# Reading a Charged Helical Surface: Mutations in a Nanobody Against SRP19

How does a small binding domain hold a surface that is crowded with positive charge and offers only scattered greasy patches? Lysine and arginine side chains are long, mobile and well hydrated, so a binder must offer them negative charge or flat surfaces to lie against. It must also find the few hydrophobic spots between them and satisfy the polar groups around those spots.

The target is the signal recognition particle 19 kDa protein (SRP19) from Methanobrevibacter, possibly one domain of it. SRP19 is an RNA-binding component of the signal recognition particle.

Target sequence: MKDVMIWPIYLDAEKSLNEGRKISKEYAILEPRIKEIVKATQRLKYKYYAEEDKAYPGEWYNKSGRIIITSDDSKKEILINLSNTIKQMRKNKKNNRHNKKDKKARKRR

The binder is a nanobody, a single antibody domain that makes contact mainly through three loops, CDR1, CDR2 and CDR3.

Starting binder sequence: QVQLVESGGGLVQAGGSLRLSCAASGFDGKYNWIYWYRQAPGKEREWVAAILPSRGVTEYADSVKGRFTISRDNAKNTVYLQMNSLKPEDTAVYYCYVDYGGDYWGQGTQVTVSA

Folding the sequences together gives this model.
């Protein structure tokens, strides 16, 4: 098992590979936030700790935070799992508003 | 082409079991959350279970917890739904679903549970 350091910029669709993105744009997400990454990490049952006050080198003014994951999964696999889980969490948040409407309609039936 | 194909549905007596399969093609399903939904006649489609195959992490609707098990075989790019202790209210068309840059649904497989 290895400790894998992960910065939010690694997942960022608005950053180039030279700027820090570590996955293709197909998997990347807009404005990844440390709290989303922590929540996705928990859902994926990774062993981890987070340091929310750290800034990525080259973005010293932006304390984006970072997460350290301990796993046998490769860094690329971890990043893809996190990104796809965040995408689904964002979609579920939107669907929860829709599902509340559906449950309300079902009760009236 | 992204495709999901369900199979394994049929007619079964209450208390029985069935195993559904969802074969994915045109993409690597290992890294995508894959879902089972069901739709009974006259009702809205409802979520049943979910898995992220790469991690084997699973989630279940309350109505099926303890009776249904979602699993995967990554070598076959396939997800399964083992349905035990089936009840007549489980009667529905079962669909698998993935969000892969868009919504992709299988054609569905009918499960009918007789009293």
């Amino acid at each position: 098992m290895k400790d894998v350091m992960i910065w939010p910029i690694y997942l960022d669709a608005e950053k180039s590979l030279n700027e820090g993105r570590k996955i293709s744009k197909e998997y990347a997400i807009l404005e990844p936030r440390i709290k989303e990454i922590v929540k996705a990490t928990q859902r994926l049952k990774y062993k981890y700790y987070a340091e929310e006050d750290k800034a990525y080198p080259g973005e010293w003014y932006n304390k984006s935070g970072r997460i350290i994951i301990t796993s046998d999964d490769s860094k690329k696999e971890i990043l893809i799992n996190l990104s796809n889980t965040i995408k689904q969490m964002r979609k579920n948040k939107k669907n929860n508003r829709h599902n509340k409407k559906d449950k309300k309609a079902r009760k009236r039936r | 082409q992204v495709q999901l194909v369900e199979s394994g549905g049929g007619l079964v007596q209450a208390g029985g079991s069935l195993r559904l399969s969802c074969a994915a093609s045109g993409f690597d399903g290992k890294y995508n959350w894959i879902y089972w939904y069901r739709q009974a006649p006259g009702k809205e489609r409802e979520w049943v279970a979910a898995i992220l195959p790469s991690r084997g992490v699973t989630e279940y609707a309350d109505s099926v917890k303890g009776r249904f098990t979602i699993s995967r075989d990554n070598a076959k790019n396939t997800v399964y739904l083992q349905m035990n202790s089936l009840k007549p209210e489980d009667t529905a068309v079962y669909y698998c679903y993935v969000d892969y840059g868009g919504d992709y649904w299988g054609q569905g497989t009918q499960v009918t549970v007789s009293a």

Residues are numbered sequentially along each chain, not by an antibody scheme. The site lies mostly on target helices. Arg43, Lys87 and Lys91 supply positive charge, Leu44 and Ile80 supply hydrophobic surface, and Glu77, Asn81, Asn84, Thr85 and Gln88 supply polar groups. Nearby loops add Glu26, Tyr27, Lys45, Tyr46 and Asp73.

The structures are models, and every effect on binding is likewise computed, judged from how a structure prediction model scored the interface; nothing here is measured. Each mutant is compared with the running best, which at first is the starting design.

## 1. V57I

Val57 sits in CDR2, where it packs against the target's Leu44 and Lys45. The mutation V57I keeps the side chain hydrophobic and branched but makes it slightly larger.

The mutant is predicted to destabilize the complex, so Val57 stays. Ile57 touches the same two target residues. The visible difference is at the binder's Arg55, which loses its hydrogen bond to the backbone of the target's Lys45. Perhaps the added bulk disturbs this neighbor, though the contacts do not prove it.

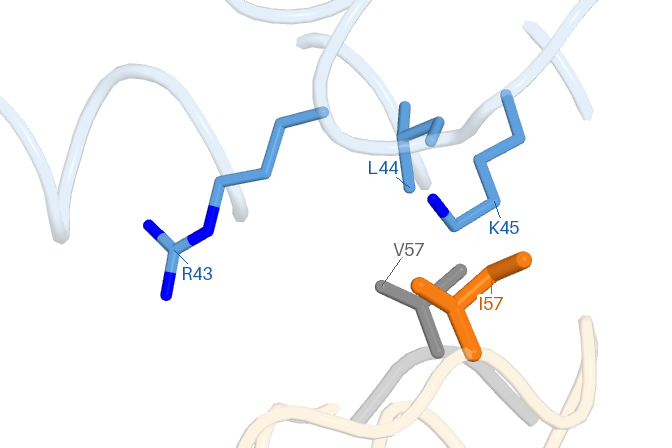
V57I beside the target's Arg43, Leu44 and Lys45, with the old side chain in gray, the new one in orange and the target's residues in blue. These views use one predicted model apiece and draw its polar contacts as dashes; the text goes by what most predictions agree on, which may be fewer bonds.

## 2. W33D

Trp33, in CDR1, packs on the target's Thr85 and Gln88 and hydrogen-bonds to Thr85. W33D replaces this broad aromatic side chain with a small, negatively charged one.

This mutant is predicted to destabilize the complex severely, and Trp33 is kept. The model no longer places the binder with confidence, so there are no new contacts to interpret. A likely reason is the loss of aromatic surface, which aspartate cannot replace.

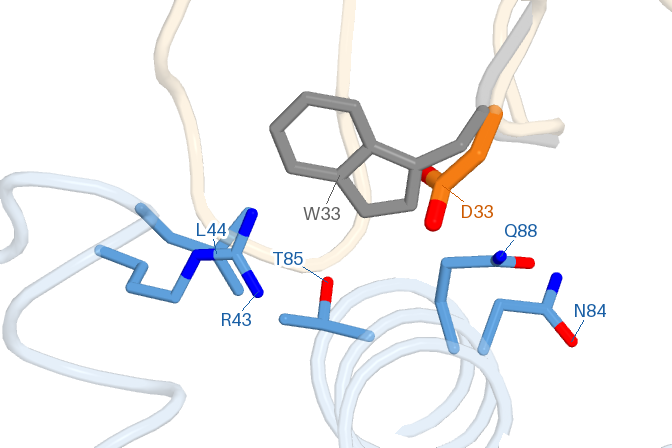
W33D laid onto the earlier design's pose, near the target's Arg43, Leu44, Asn84, Thr85 and Gln88.

## 3. S54Q

Ser54 lies in CDR2 and makes a hydrogen bond to the target's Asn81. S54Q exchanges its short hydroxyl side chain for a longer one ending in an amide.

The mutant is predicted to stabilize the complex and becomes the running best. Gln54 keeps the bond to the target's Asn81 and adds one to Asp73. Elsewhere, the binder's Glu59 now packs on the target's Arg43, and Asp99 hydrogen-bonds to Gln88. The longer side chain probably helps by reaching two polar partners instead of one.

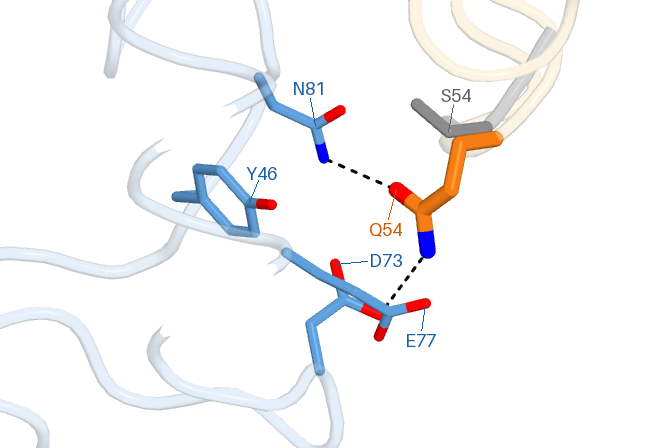
S54Q beside the target's Tyr46, Asp73, Glu77 and Asn81.

## 4. N32Y

Asn32, in CDR1, is at the margin of the interface, with only slight contact to the target's Asn84. N32Y puts a large aromatic ring with a hydroxyl group in place of a small amide.

Relative to the running best, this mutant is predicted to stabilize the complex, and N32Y is carried forward. Tyr32 packs on the target's Tyr27 and Asn84, while the binder's Glu59 gives up its packing on Arg43. The gain plausibly comes from the extra surface that the ring buries at a spot asparagine hardly used.

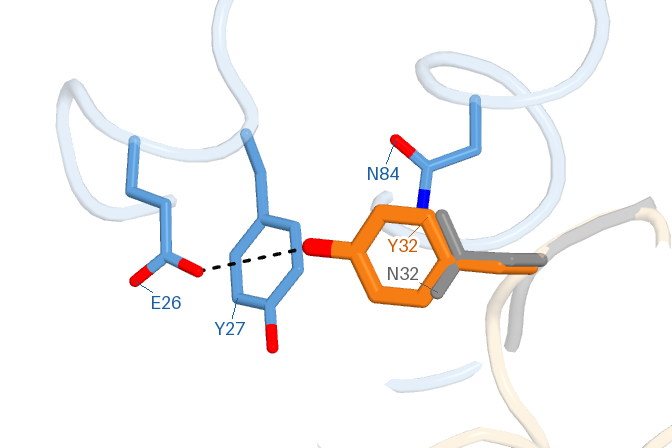
N32Y beside the target's Glu26, Tyr27 and Asn84.

## 5. D28T/Q54S

Two mutations come together here. Asp28, in CDR1, has no steady contact with the target, and D28T removes its charge. Gln54, in CDR2, hydrogen-bonds to the target's Asp73 and Asn81, and Q54S restores the shorter serine.

The double mutant is predicted to destabilize the complex, and the running best is unchanged. Thr28 also lacks a steady contact. Ser54 retains the bond to the target's Asn81 but not the one to Asp73, and the binder's Leu52 stops packing on Leu44. The result agrees with the earlier S54Q comparison, in which the longer side chain was favored, but a contribution from D28T cannot be excluded.

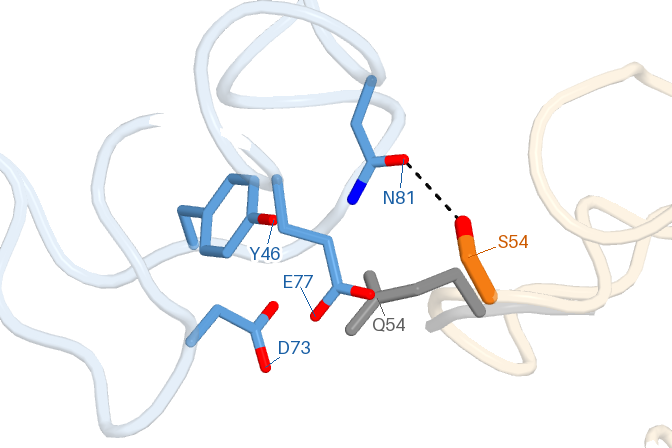
Q54S, from the double mutant, beside the target's Tyr46, Asp73, Glu77 and Asn81.

## 6. D99Y

Asp99 belongs to CDR3. It forms a salt bridge with the target's Lys91 and a hydrogen bond to Gln88. D99Y trades the negative charge for an aromatic ring.

The mutant is predicted to leave the stability of the complex about the same, and Asp99 remains in the running best. Tyr99 packs on the target's Lys91. Around it, the binder's Tyr35 exchanges its hydrogen bond to Gln88 for one to Arg43, Trp33 loses its packing on Gln88, and Tyr97 loses its hydrogen bond to Lys91. One reading is that packing against the lysine roughly offsets the lost charge pairing.

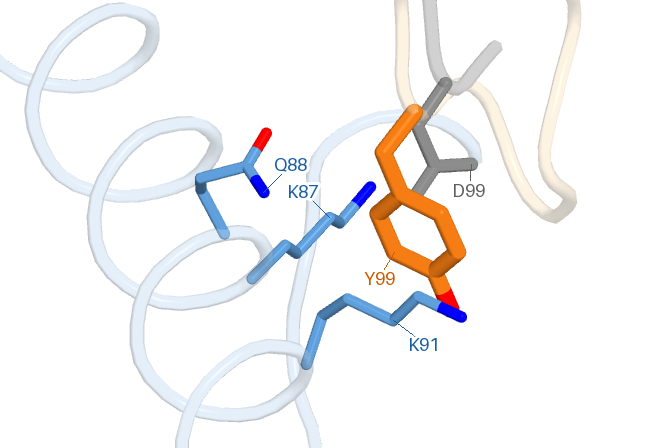
D99Y beside the target's Lys87, Gln88 and Lys91.

## 7. L52V

Leu52, in CDR2, packs on the target's Leu44 and Asn81. L52V keeps the side chain hydrophobic but shortens it.

Here the mutant is predicted to destabilize the complex, so Leu52 is retained. Val52 still packs on the target's Leu44 but no longer on Asn81, and the binder's Tyr32 loses its packing on Tyr27. The smaller side chain probably covers too little of the target.

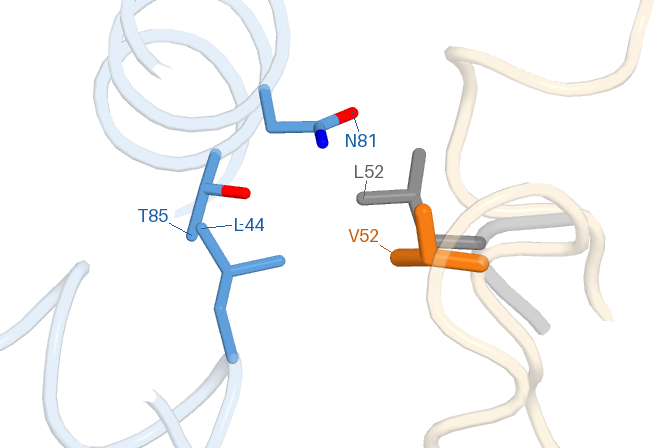
L52V beside the target's Leu44, Asn81 and Thr85.

## 8. R55Y/D99Y

Arg55 is among the most connected residues of CDR2. Its side chain hydrogen-bonds to the backbone of the target's Leu44 and Lys45, packs on Tyr46 and forms a salt bridge with Asp73. R55Y replaces it with an uncharged aromatic residue. D99Y, which removes the salt bridge to the target's Lys91, is made at the same time.

The pair is predicted to destabilize the complex drastically, and neither mutation is kept. The model finds no reliable placement for the binder. Since D99Y alone was about neutral, suspicion falls on R55Y: tyrosine has no positive charge to pair with the target's Asp73. The two mutations could still interact.

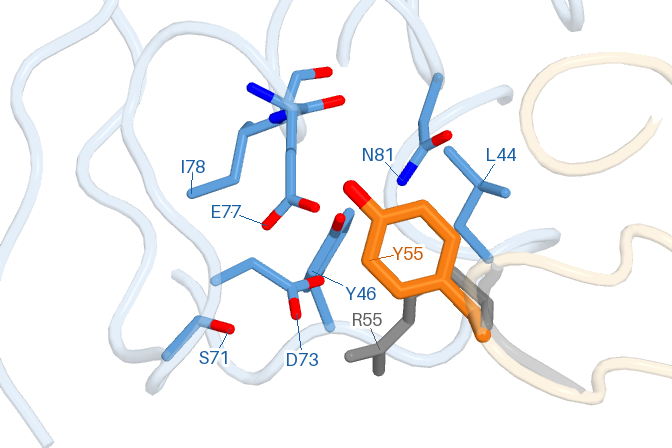
R55Y, from the double mutant, laid onto the earlier design's pose near the target's Leu44, Tyr46, Asp73 and Asn81.

## 9. D99Q/D103Q

Both mutations lie in CDR3, and both replace aspartate with neutral glutamine. Asp99 forms a salt bridge with the target's Lys91 and a hydrogen bond to Gln88; Asp103 forms a second salt bridge with the same lysine.

Together they are predicted to destabilize the complex, and both aspartates stay. Gln99 packs on the target's Lys91, but Gln103 has no steady contact. The binder's Tyr35 again shifts its hydrogen bond from Gln88 to Arg43, and Tyr97 again loses its bond to Lys91. Those two shifts also accompanied the neutral D99Y, so they are weak explanations. Removing both negative charges facing Lys91 is a likelier one, though the separate contributions are unknown.

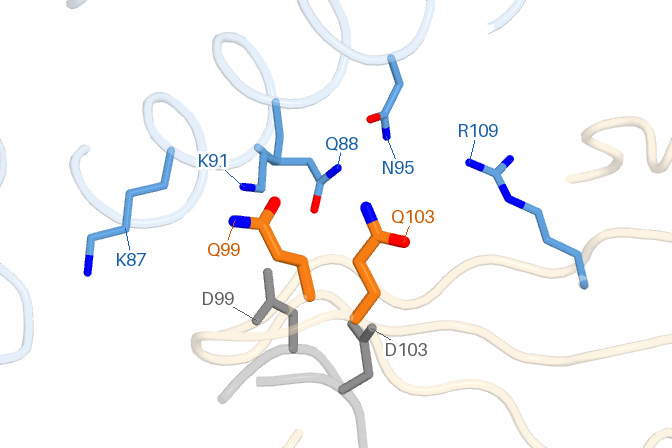
D99Q/D103Q beside the target's Lys87, Gln88 and Lys91.

## 10. Y31E/Y100R

Tyr31, in CDR1, packs on the target's Glu77 and Ile80, and its backbone hydrogen-bonds to Asn84. Tyr100, in CDR3, hydrogen-bonds to the target's Glu26. Y31E introduces a negative charge, and Y100R a positive one.

This double mutant is predicted to destabilize the complex very strongly, leaving the running best as it was. No dependable arrangement of the interface emerges. Y31E would bring a negative charge near the target's Glu77, so repulsion is a reasonable suspect, but this comparison cannot separate the two mutations.

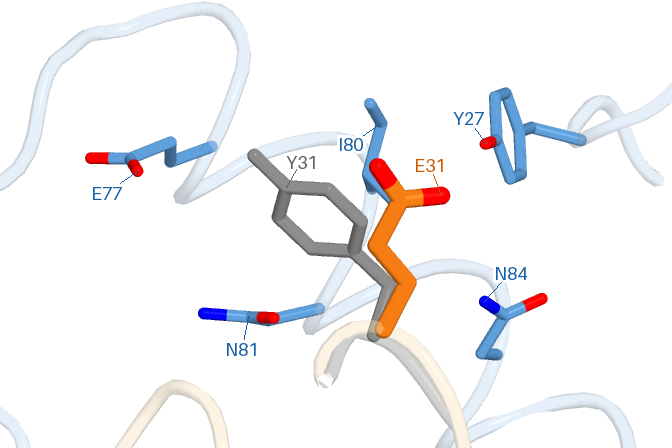
Y31E, from the double mutant, laid onto the earlier design's pose near the target's Tyr27, Glu77, Ile80, Asn81 and Asn84.

## 11. R55F

Arg55 in CDR2 is now mutated by itself. It still bonds to the backbone of the target's Leu44 and Lys45, packs on Tyr46 and pairs with Asp73. R55F substitutes a purely hydrophobic ring.

The mutant is predicted to destabilize the complex to a large degree, and Arg55 stays. Once more the model cannot settle the binder on the site. Phenylalanine can neither hydrogen-bond through its side chain nor pair with the target's Asp73, which probably accounts for much of the loss. This single mutation also strengthens the case against R55Y in the earlier pair.

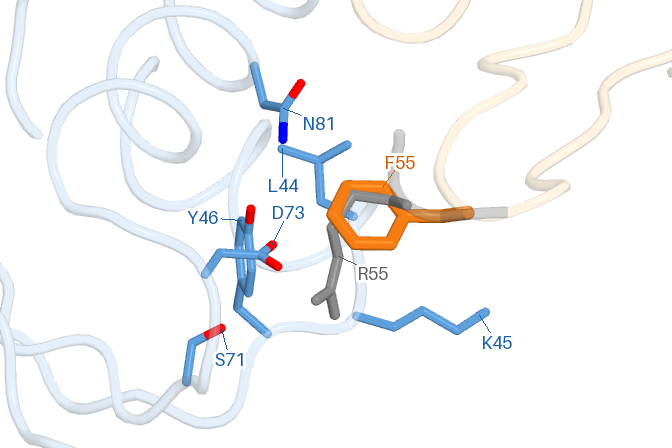
R55F near the target's Leu44, Lys45, Tyr46, Asp73 and Asn81.

## 12. L52T

Leu52 in CDR2 packs on the target's Leu44 and Asn81. L52T makes the side chain both smaller and more polar.

A large destabilization of the complex is predicted, and Leu52 remains. The modelled interface is too uncertain to yield contacts. Threonine is close to valine in size, yet L52V did less harm, so polarity beside the target's Leu44 is probably a problem in addition to lost bulk.

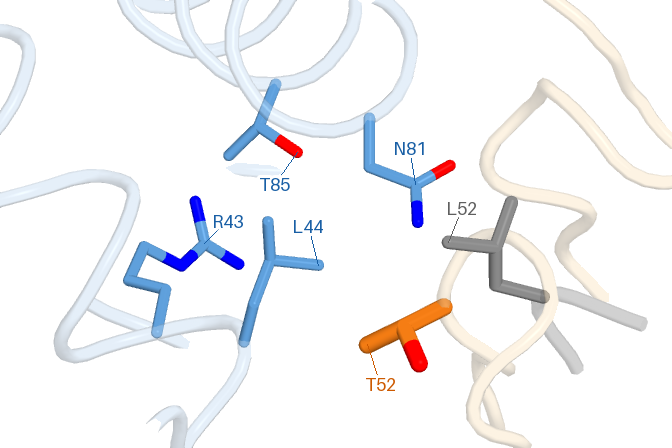
L52T near the target's Arg43, Leu44, Asn81 and Thr85.

## 13. W33A

In the running best, Trp33 of CDR1 packs on the target's Arg43, Thr85 and Gln88 and hydrogen-bonds to Thr85. W33A cuts the side chain back to a single methyl group, without adding charge.

The mutant is predicted to destabilize the complex profoundly, so Trp33 is kept. The binder again lacks a trustworthy position. Because neutral alanine fares as badly as charged aspartate did, the shared loss of the large aromatic surface is the simplest explanation.

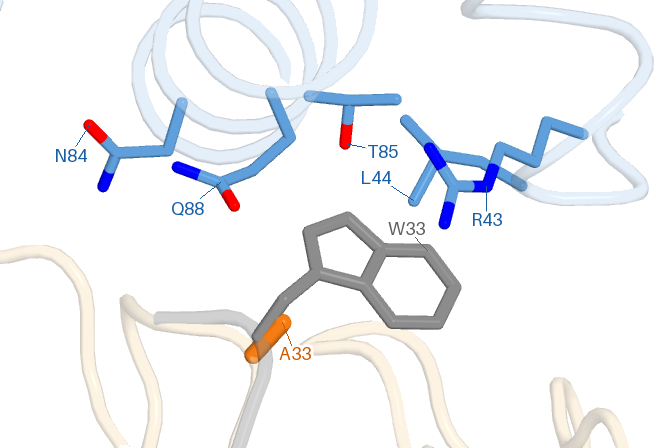
W33A laid onto the earlier design's pose, near the target's Arg43, Leu44, Asn84, Thr85 and Gln88.

## 14. L52F/D99Y

Leu52, in CDR2, packs on the target's Leu44 and Asn81; L52F enlarges it to an aromatic ring. Asp99, in CDR3, pairs with the target's Lys91 and hydrogen-bonds to Gln88; D99Y replaces it with tyrosine.

The double mutant is predicted to stabilize the complex and becomes the running best. Phe52 keeps both of leucine's contacts, and Tyr99 packs on the target's Lys87, Gln88 and Lys91. The binder's Trp33 gains packing on Leu44, and Tyr35 bonds to Arg43 instead of Gln88. There are losses too: Tyr32 no longer packs on the target's Tyr27, nor does Tyr97 bond to Lys91. Added aromatic surface is the probable benefit. D99Y alone was about neutral, so L52F or the combination seems to matter, but L52F has not been tested alone.

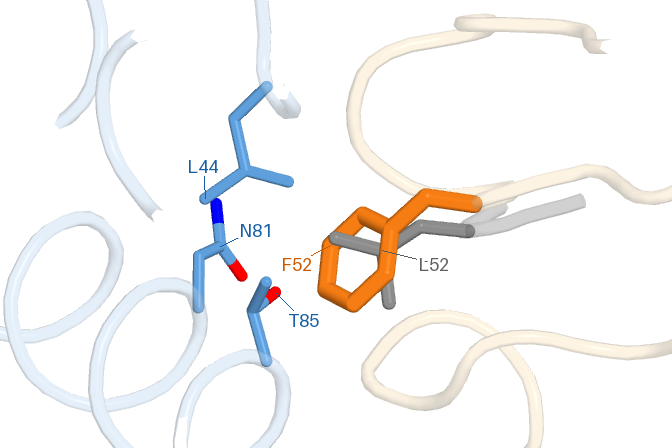
L52F, from the double mutant, beside the target's Leu44, Asn81 and Thr85.

## 15. F52T

Phe52, in CDR2, packs on the target's Leu44 and Asn81. F52T replaces the ring with a small side chain carrying a hydroxyl group.

The mutant is predicted to destabilize the complex heavily, and Phe52 stays. The model offers no firm pose. Threonine fails here as it did in place of leucine, which is consistent with a need for a large hydrophobic side chain.

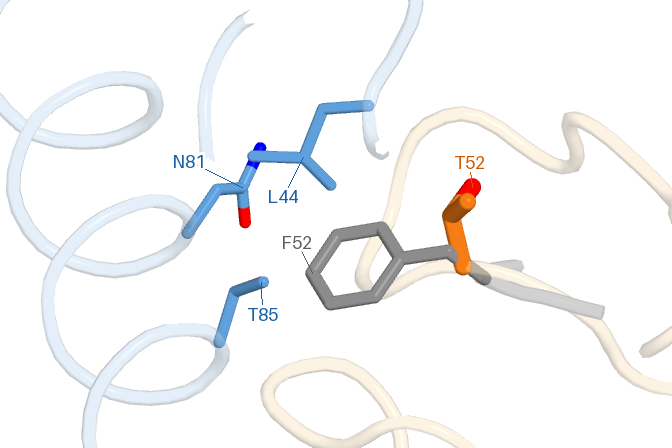
F52T near the target's Leu44, Asn81 and Thr85.

## 16. Y31I

Tyr31, in CDR1, hydrogen-bonds to the target's Glu77 and packs on Ile80, while its backbone bonds to Asn84. Y31I retains hydrophobic character but removes the ring and its hydroxyl group.

This change is predicted to destabilize the complex greatly, and Tyr31 is retained. Ile31 has no steady contact with the target. The binder's Gln54 loses its hydrogen bonds to Asp73 and Asn81, though Tyr32 now packs on Ile80 and Arg55 on Leu44. Isoleucine cannot replace the side-chain hydrogen bond to the target's Glu77, but the wider changes suggest that more than one bond is at stake.

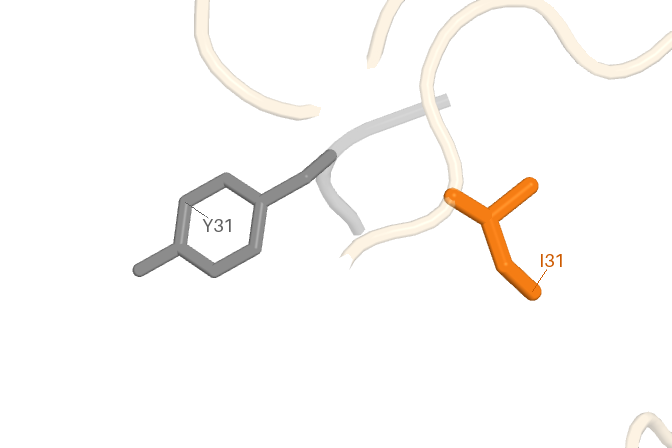
Y31I with the old binder laid onto the new pose, where no target residue is close enough to be drawn.

## 17. Y100T

Tyr100, in CDR3, now makes only marginal contact with the target's Glu26. Y100T substitutes a much smaller side chain that keeps a hydroxyl group.

The mutant is predicted to be about neutral for the stability of the complex, and Tyr100 stays in the running best. Thr100 has no steady contact, while the binder's Tyr31 gains packing on the target's Glu77. With so little contact to lose, a small effect is unsurprising.

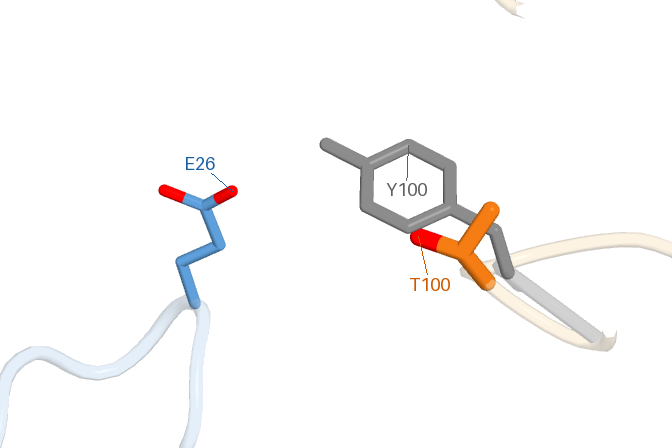
Y100T beside the target's Glu26.

## The overall best design

The best design is the L52F/D99Y mutant, which also carries S54Q and N32Y. Compared with the starting design, it is predicted to stabilize the complex by a large margin, and its modelled interface is confident.

Final binder sequence: QVQLVESGGGLVQAGGSLRLSCAASGFDGKYYWIYWYRQAPGKEREWVAAIFPQRGVTEYADSVKGRFTISRDNAKNTVYLQMNSLKPEDTAVYYCYVYYGGDYWGQGTQVTVSA

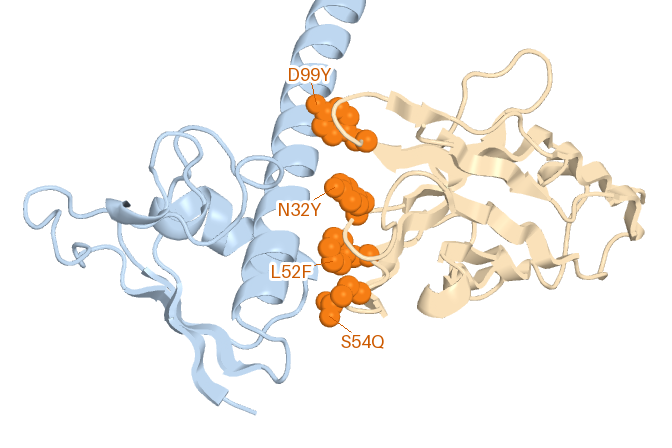
The whole final complex, with the target in pale blue, the binder in pale orange and the side chains that differ from the start shown as orange spheres.

## What this target wants from a binder

The predictions favor a core of large side chains set among precise polar contacts. At position 33 they favor tryptophan, since both a charged and a small neutral replacement fail badly. Position 52 calls for a large hydrophobic residue against the target's Leu44 and Asn81: valine is worse than leucine, and threonine is far worse than either leucine or phenylalanine. Phenylalanine is present in the best design, but its advantage over leucine was seen only alongside D99Y.

Position 55 needs arginine, which combines a salt bridge to the target's Asp73 with hydrogen bonds to backbone; aromatic replacements are poor bets. Position 31 favors tyrosine. Isoleucine fails there by itself, and glutamate fails in company with Y100R. At position 54, glutamine looks better than serine because it reaches both Asp73 and Asn81 on the target. At position 32, tyrosine looks better than asparagine, and at position 57 valine is preferred to the slightly larger isoleucine.

The lysine-rich edge is more forgiving. Position 99 accepts aspartate or tyrosine, through charge or through packing, and position 100 tolerates threonine. Neutralizing positions 99 and 103 together is unfavorable, so keeping Asp103 opposite the target's Lys91 is prudent, although it was never tested alone. Glu59 forms a salt bridge with the target's Arg43 and is worth keeping for the same reason, though no mutation probes it.

Above all, the predictions advise against shrinking the side chains at positions 33 and 52, putting a polar residue at 52, or giving up the charge of Arg55.